The target is a DUF6984 domain-containing protein from Thalassospira alkalitolerans.

Target sequence: MRQIKESEKRIIEALSKVANISIDIITGQKVWEINPEMGSIRSKSCRKEQPVKAISTCEYTDTDGTPVVVTLLLTEDGFFGELDFWKVTDEPIIGDHPSISSLKNFIKI

Starting nanobody, numbered sequentially rather than by an antibody scheme: QVQLVETGGGLVQPGGSLRLSCTASGFTLNFYYTTWYRQAPGKQRELVAVISIRLGYINYTDSVRGRFTISRDNTKNMVYLQMNSLKPEDTAVYYCNVYLNESWGQGTQVTVSS

None of these binders has been made or tested, so every structure and binding effect here is a computed prediction.

What does Y33I, in the binder's CDR1, do to the starting design?

Predicted binding is reduced. In the parent sequence, Tyr33 hydrogen-bonds to the target's Glu59 and rests against its Val69, Trp86 and Val88. Isoleucine is hydrophobic but has neither the ring nor the hydroxyl, which may explain the loss. The mutant cannot be placed reliably on the target, so its contacts are unknown.

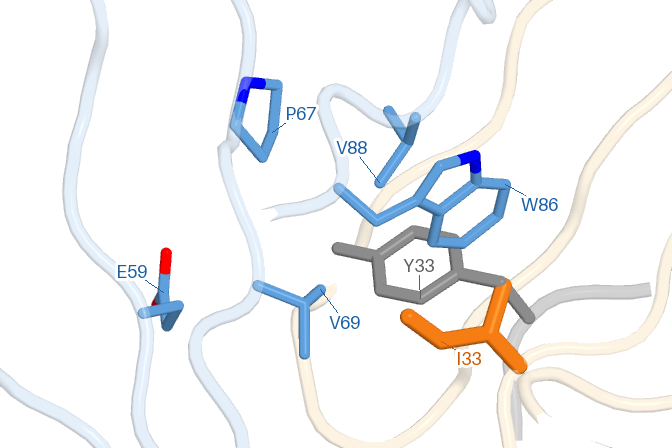
Y33I beside the target's Glu59, Val69, Trp86 and Val88, with the old side chain gray, the new one orange and target residues blue. Throughout, dashed lines are the polar contacts of just the one model drawn; the text follows the consensus of the predictions, so the two can differ.

How does leucine fare at the same position, in Y33L?

This mutant ranks worse, again without a dependable binding geometry. Leucine branches farther from the backbone than isoleucine, but it too cannot hydrogen-bond to the target's Glu59. Hydrophobicity alone seems a poor replacement for tyrosine, and the parent sequence stays.

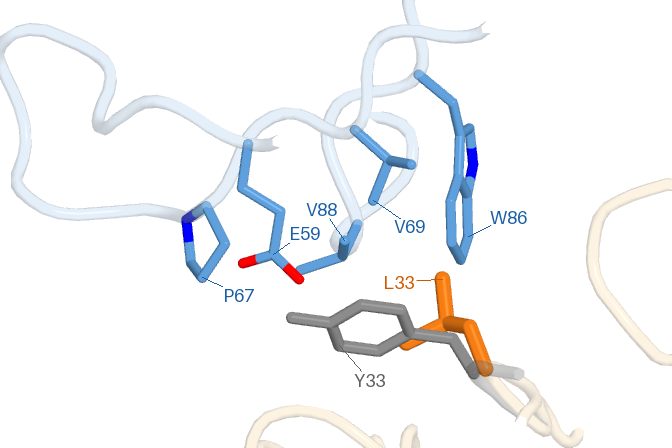
Y33L, overlaid on the earlier pose, near the target's Glu59, Trp86 and Val88.

What happens when R54F and N59A in CDR2 are combined with Y99V and L100N in CDR3?

Predicted binding is essentially unchanged, and the substitutions are not kept. The binder's Tyr99 hydrogen-bonds to the target's Thr71 and Asp84, whereas valine preserves only the packing on Val69 and Trp86. Asparagine at position 100 adds a hydrogen bond to the target's Thr71, which leucine merely leans on.

Phe54 gives up arginine's contact with the target's Ile107, though the binder's Tyr32 now reaches that residue, and Ala59 loses a faint touch on the target's Thr89. Gains and losses may be cancelling.

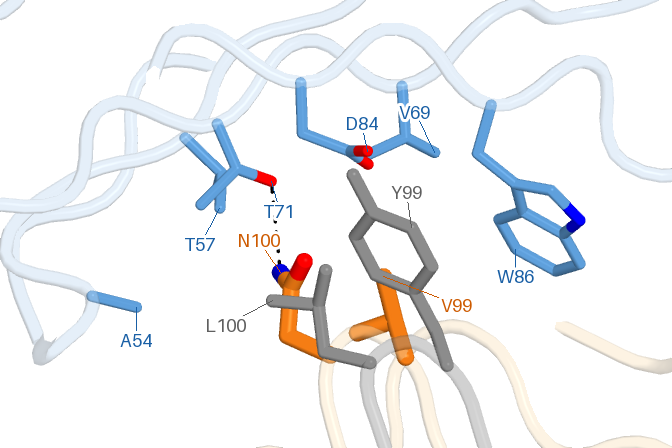
Y99V and L100N with the target's Val69, Thr71, Asp84 and Trp86.

How does Y99H alone compare with the parent sequence?

It comes out ahead in the prediction and is carried forward. Histidine keeps tyrosine's hydrogen bond to the target's Asp84 and its packing on Trp86, while letting go of Val69 and Thr71. Elsewhere, the binder's Tyr33 stops packing on the target's Glu59, and framework Tyr37 loses its hydrogen bond to the target's Asp90. A smaller polar ring may sit more comfortably between a carboxylate and a tryptophan, but the contacts themselves show no clear gain.

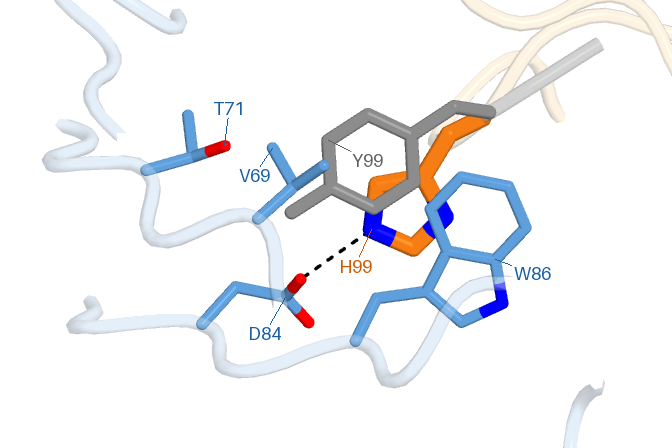
Y99H among the target's Val69, Thr71, Asp84 and Trp86.

What is the effect of removing a methyl group in CDR1 with T35S?

The mutant ranks worse. Threonine and serine both only graze the target's Trp86, but the binder's framework Leu47 loses its packing on the target's Asp90. The methyl group may help position neighboring side chains, although this is uncertain.

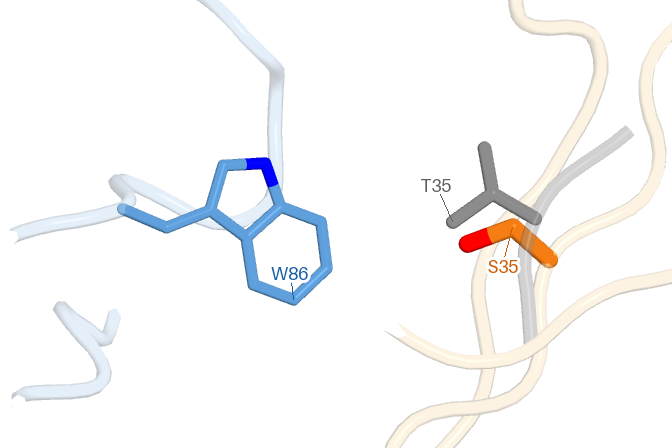
T35S next to the target's Trp86.

Where does the pair R54F and H99I rank?

It falls far behind in the prediction. Isoleucine at position 99 packs on the target's Val69 and Trp86 but cannot make histidine's hydrogen bond to Asp84. Phe54 only brushes the target's Ile107, where arginine packs, and the binder's Thr35 moves against the target's Trp86. The lost hydrogen bond is a plausible cost, yet the earlier mutant with Val99 also lacks it and holds level, so it cannot be the whole explanation.

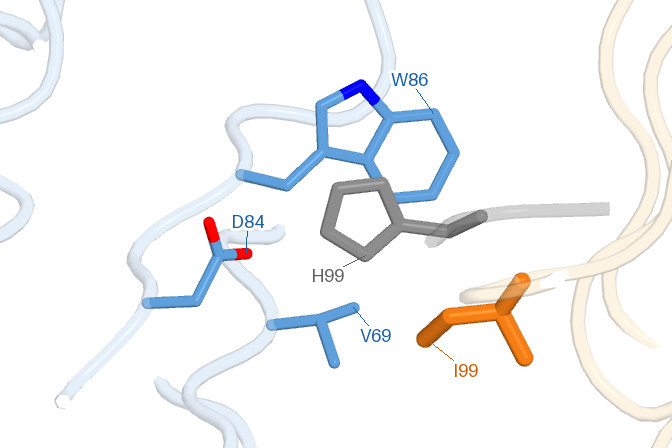
H99I with the target's Val69, Asp84 and Trp86.

What comes of making Y33V, L55R, Y57F and L100T together?

Predicted binding is greatly reduced, and no trustworthy complex emerges. Besides replacing Tyr33, this mutant shortens the binder's Leu100, which lies on the target's Thr71, Leu73 and Asp84. It also removes the hydroxyl from Tyr57, which covers the target's Pro67 and Val88, and puts a charge at position 55, at the fringe of the interface. The earlier results make position 33 a suspect, but the substitutions cannot be judged separately here.

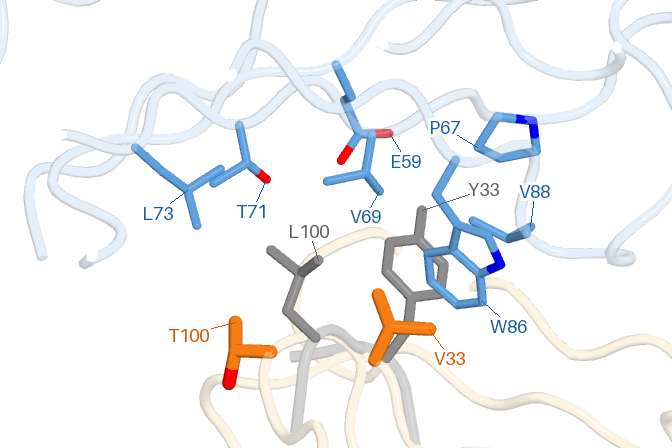
L100T and Y33V, overlaid on the earlier pose, with the target's Glu59, Thr71, Leu73 and Trp86.

Suppose I53R and R54D move CDR2's arginine back one place and put an acid after it. How does that mutant do?

Predicted binding is improved, and both substitutions join the parent sequence. Ile53 has no lasting contact, whereas the longer Arg53 hydrogen-bonds to the backbone of the target's Asn105 and takes over the packing on Ile107 from position 54. Asp54 only skims the target's Asn105.

The binder's Phe31 also settles on the target's Ile107, Tyr33 packs on the target's Glu59 again, and Tyr37 recovers its hydrogen bond to the target's Asp90. The pair appears to seat the whole binder better, though neither substitution is tested alone.

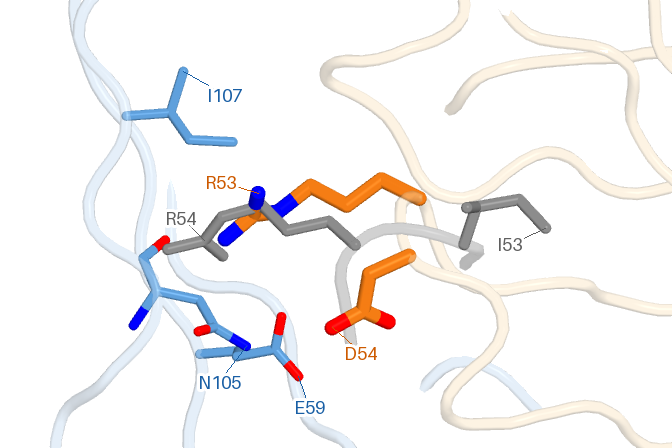
I53R and R54D with the target's Glu59, Asn105 and Ile107, the old binder overlaid on the new pose.

What does another arginine in CDR2, Y57R, do?

This mutant ranks far worse. The binder's Tyr57 lays its ring against the target's Pro67 and Val88, nonpolar side chains that suit an aromatic face. A flexible, charged arginine probably covers them poorly, but its position is too uncertain for any contacts to be read.

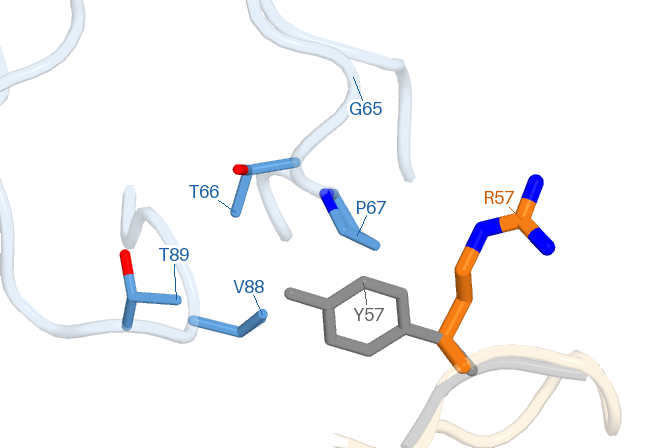
Y57R, overlaid on the earlier pose, near the target's Pro67 and Val88.

How does the design respond to F31L with Y33E in CDR1?

Predicted binding drops sharply, leaving no reliable pose. In the parent sequence, Phe31 rests on the target's Ile107, and Tyr33 spans the target's Glu59, Pro67, Val69, Trp86 and Val88. Glutamate would put a negative charge beside another acid and over a largely nonpolar patch. That looks like the harsher change, although the loss of the Phe31 ring may contribute.

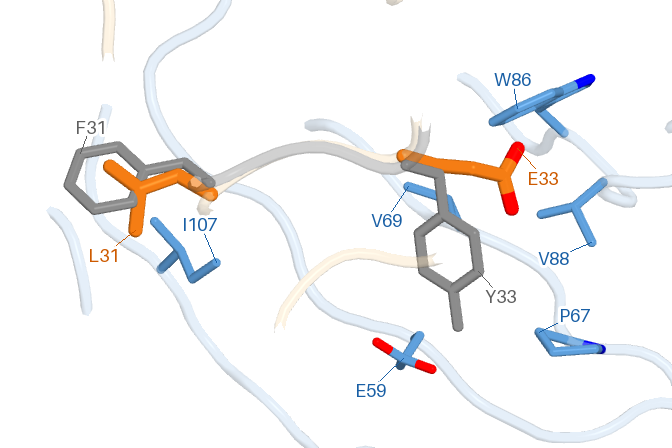
Y33E and F31L, overlaid on the earlier pose, with the target's Glu59, Trp86 and Ile107.

What about Y33V on its own?

It comes out far behind in the prediction. Valine still reaches the target's Trp86 and Val88 but loses Pro67, Val69 and the hydrogen bond to Glu59. The binder's Arg53, Asp54 and Tyr57 pick up contacts with the target's Glu59, Asn105 and Thr66, respectively, while Tyr37 leaves the target's Asp90. These peripheral gains apparently cannot make up for a small side chain in the middle of the interface.

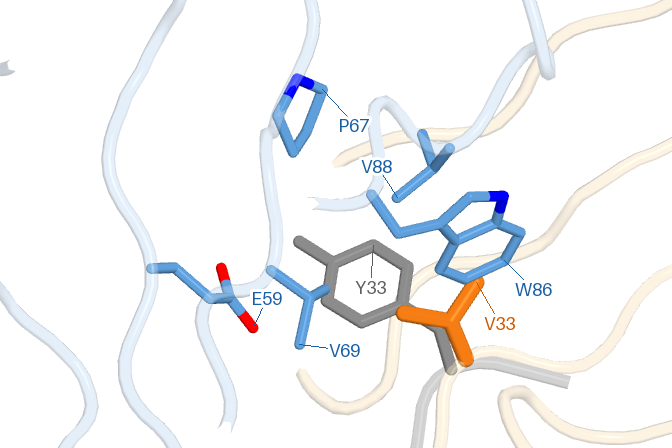
Y33V facing the target's Glu59, Pro67, Val69, Trp86 and Val88.

What follows from exchanging the CDR2 acid for a ring with D54F?

Predicted binding is reduced. Phe54 packs on the target's Ile107, seemingly more useful than aspartate's slight touch on Asn105, but the binder's Tyr37 comes away from the target's Asp90. A bulky group here may shift the binder, so that a local gain costs a contact elsewhere.

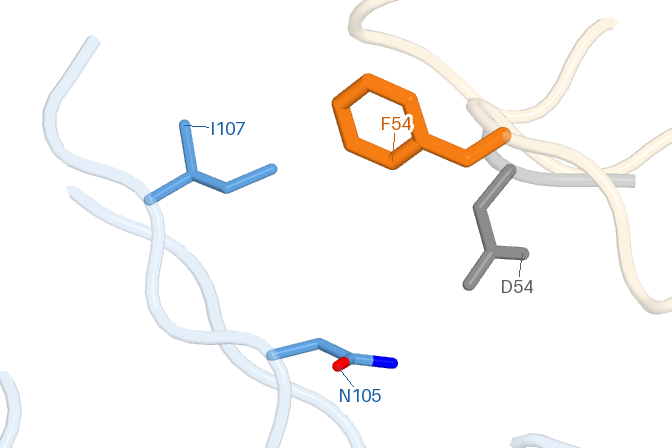
D54F with the target's Asn105 and Ile107.

How does a proline in CDR1, Y32P, affect the ranking?

The mutant ranks better and becomes the parent sequence. Tyr32 only grazes the target's Ile109, and Pro32 is similarly light on Val69 and Ile107. The binder's His99 gains packing on the target's Asp84, while Phe31 leaves the target's Ile107 and Tyr37 loses both its hydrogen bond and its packing with the target's Asp90. These shifts do not clearly account for the gain. Proline restricts the backbone and may help hold the neighboring Tyr33 in place.

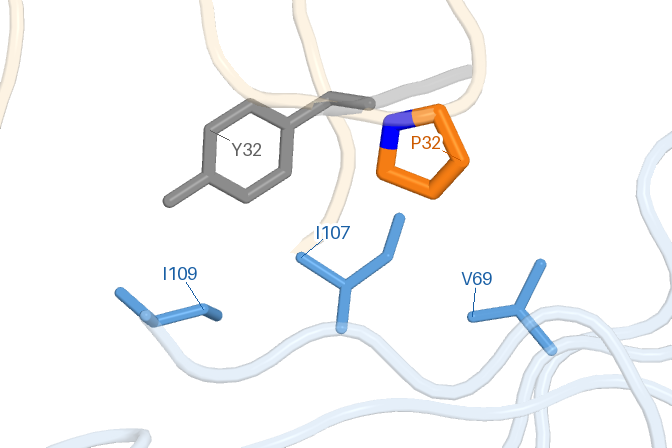
Y32P near the target's Val69, Ile107 and Ile109.

What does L55S do in CDR2?

Predicted binding stays about the same, so the parent sequence is retained. Neither leucine nor serine holds a contact with the target here, which probably explains why size and polarity matter so little.

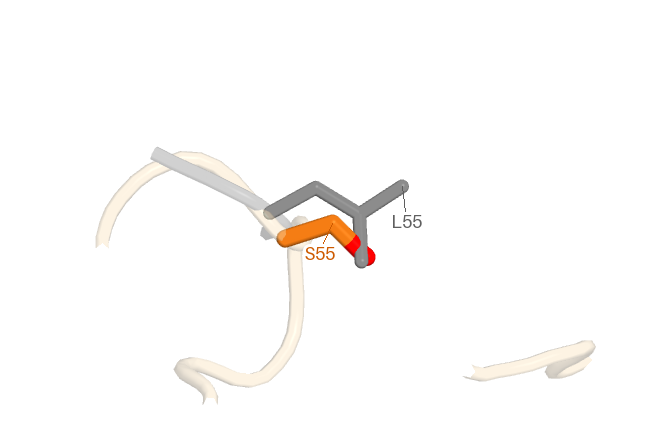
L55S, with no target residue near enough to be drawn.

How do T28I and N30K, early in CDR1, fare together?

The mutant ranks about level with the parent sequence and is not adopted. Position 28 stays clear of the target with either side chain. Asn30 brushes the target's Ile107 and Lys108, and lysine brushes only Ile107, so little is gained or lost.

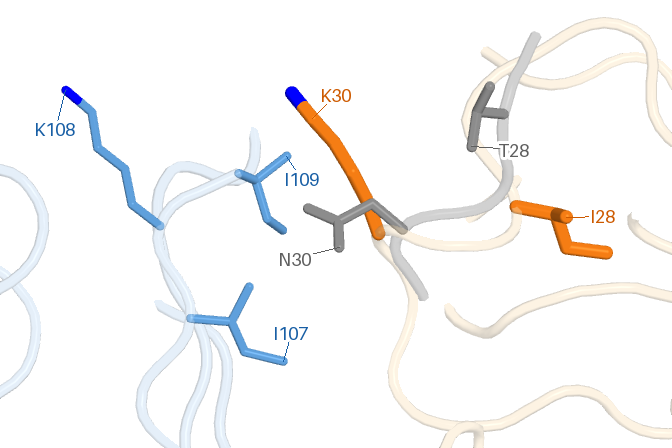
N30K and T28I with the target's Ile107, Lys108 and Ile109.

What happens when Y57R is made in the parent sequence that now carries Pro32?

Predicted binding is again greatly reduced, this time with readable contacts. Arg57 forms a salt bridge with the target's Glu59 and keeps Pro67, but it loses Val88 and approaches the like charge of the target's Lys104. The binder's Tyr33 also slips off the target's Pro67. The salt bridge seems not to repay the repulsion and the lost aromatic packing.

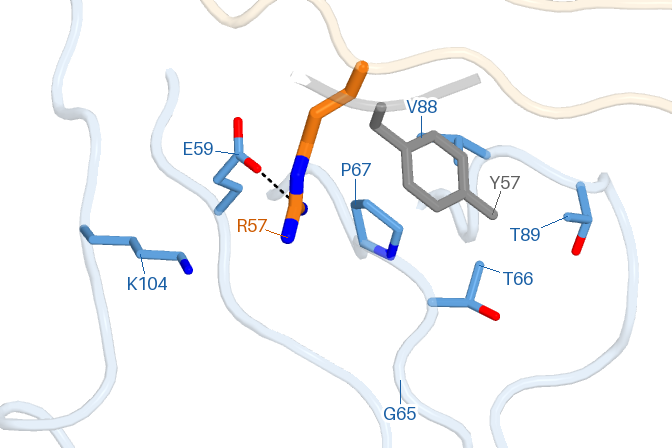
Y57R with the target's Glu59, Pro67, Val88 and Lys104.

What is the result of T28I and T34M in CDR1 together with L55S and G56D in CDR2?

This mutant comes out ahead in the prediction, and all four substitutions are kept. None of these positions makes a sustained contact with the target, before or after. The binder's Phe31 gains packing on the target's Ile109, while His99 loses its packing on the target's Asp84, so the effect is presumably indirect, perhaps through loop shape. L55S alone and T28I with N30K make little difference, which points toward T34M, G56D or the combination without settling the matter.

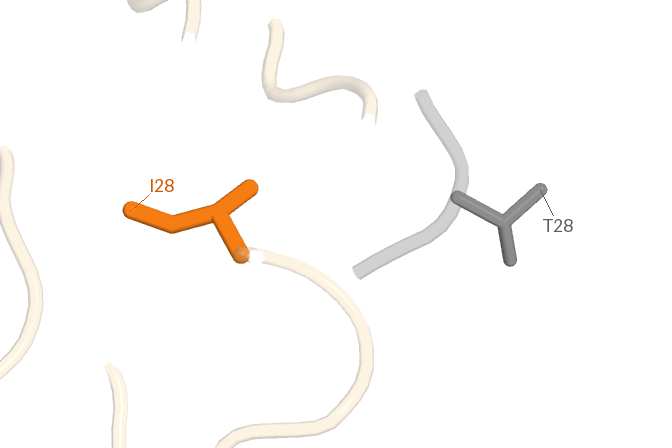
T28I, with the old binder overlaid on the new pose and no target residue close enough to be drawn.

How does a mutant with P32L and T35M in CDR1 and Y57M and N59Y in CDR2 compare?

It ranks far worse. Locally, the new side chains look adequate: Leu32 adds the target's Val69 to proline's contact with Ile107, and Met35 packs on the target's Trp86. Met57 keeps the target's Pro67 and Val88, and Tyr59 keeps its Thr89.

However, the binder's Asn30 and Phe31 both leave the target's Ile109, and Tyr33 no longer packs on the target's Glu59. Added bulk or the loss of proline may displace CDR1, but no single substitution can be blamed.

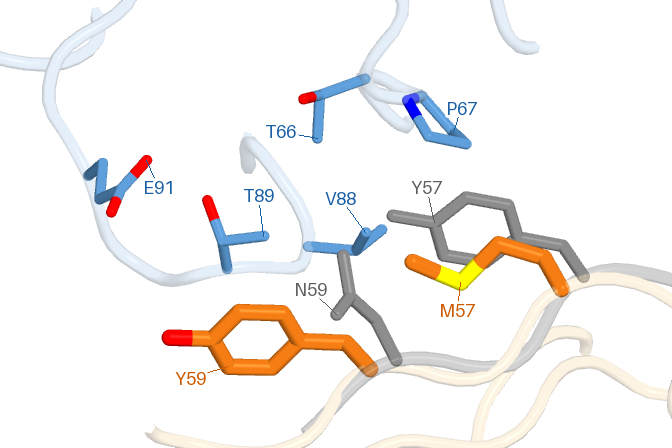
Y57M and N59Y with the target's Pro67, Val88 and Thr89.

What does Y33L do in the current parent sequence?

Predicted binding is greatly reduced, and the mutant finds no convincing position on the target. Leucine cannot supply the hydrogen bond to the target's Glu59 and is unlikely to match the ring's reach across Pro67, Val69, Trp86 and Val88. The changes accumulated elsewhere have not made Tyr33 dispensable.

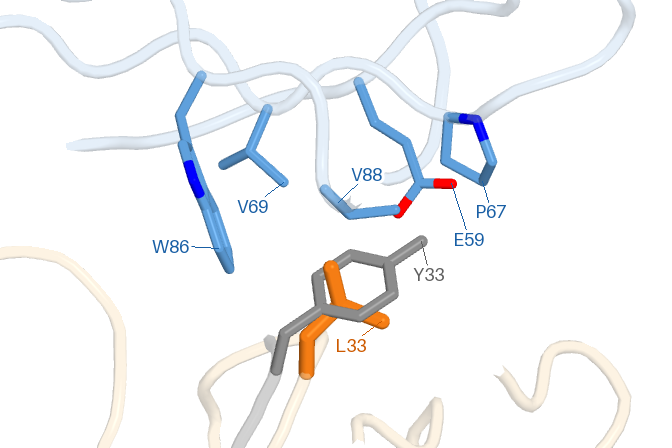
Y33L with the target's Glu59, Pro67, Val69, Trp86 and Val88.

The best design overall carries T28I, Y32P, T34M, I53R, R54D, L55S, G56D and Y99H. It ranks far better than the starting nanobody, and its interface is predicted with confidence.

Final sequence: QVQLVETGGGLVQPGGSLRLSCTASGFILNFPYMTWYRQAPGKQRELVAVISRDSDYINYTDSVRGRFTISRDNTKNMVYLQMNSLKPEDTAVYYCNVHLNESWGQGTQVTVSS

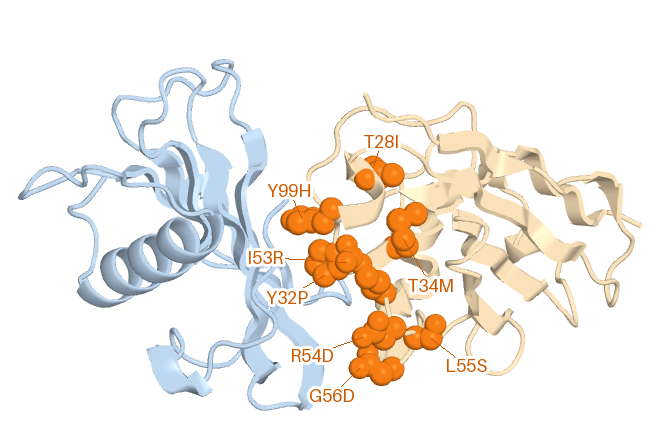
The final complex, with the target pale blue, the binder pale orange and the side chains that differ from the start as orange spheres.

Against this target, the predictions most strongly favor tyrosine at binder position 33, where one side chain covers a nonpolar patch around the target's Trp86 and hydrogen-bonds to its Glu59. They favor a second tyrosine at position 57, over the target's Pro67 and Val88. In CDR3, histidine at position 99 suits the target's Asp84 and Trp86, and Leu100 lies across the target's Thr71, Leu73 and Asp84.

Around this core, the binder's Asn30, Phe31 and Pro32 meet the target's Ile107 and Ile109, while its Leu47, Val50 and Asn59 rest on the target loop from Val88 to Asp90. The predictions also favor Pro32 and the Arg53 and Asp54 pair, possibly for shaping the binder's loops, since that pair holds no steady target contact in the final model.

The changes to avoid are aliphatic or acidic replacements for Tyr33, arginine at position 57, phenylalanine in place of Asp54 and serine in place of Thr35. An extra contact or salt bridge tends not to improve predicted binding when it comes at the expense of the packing already in place.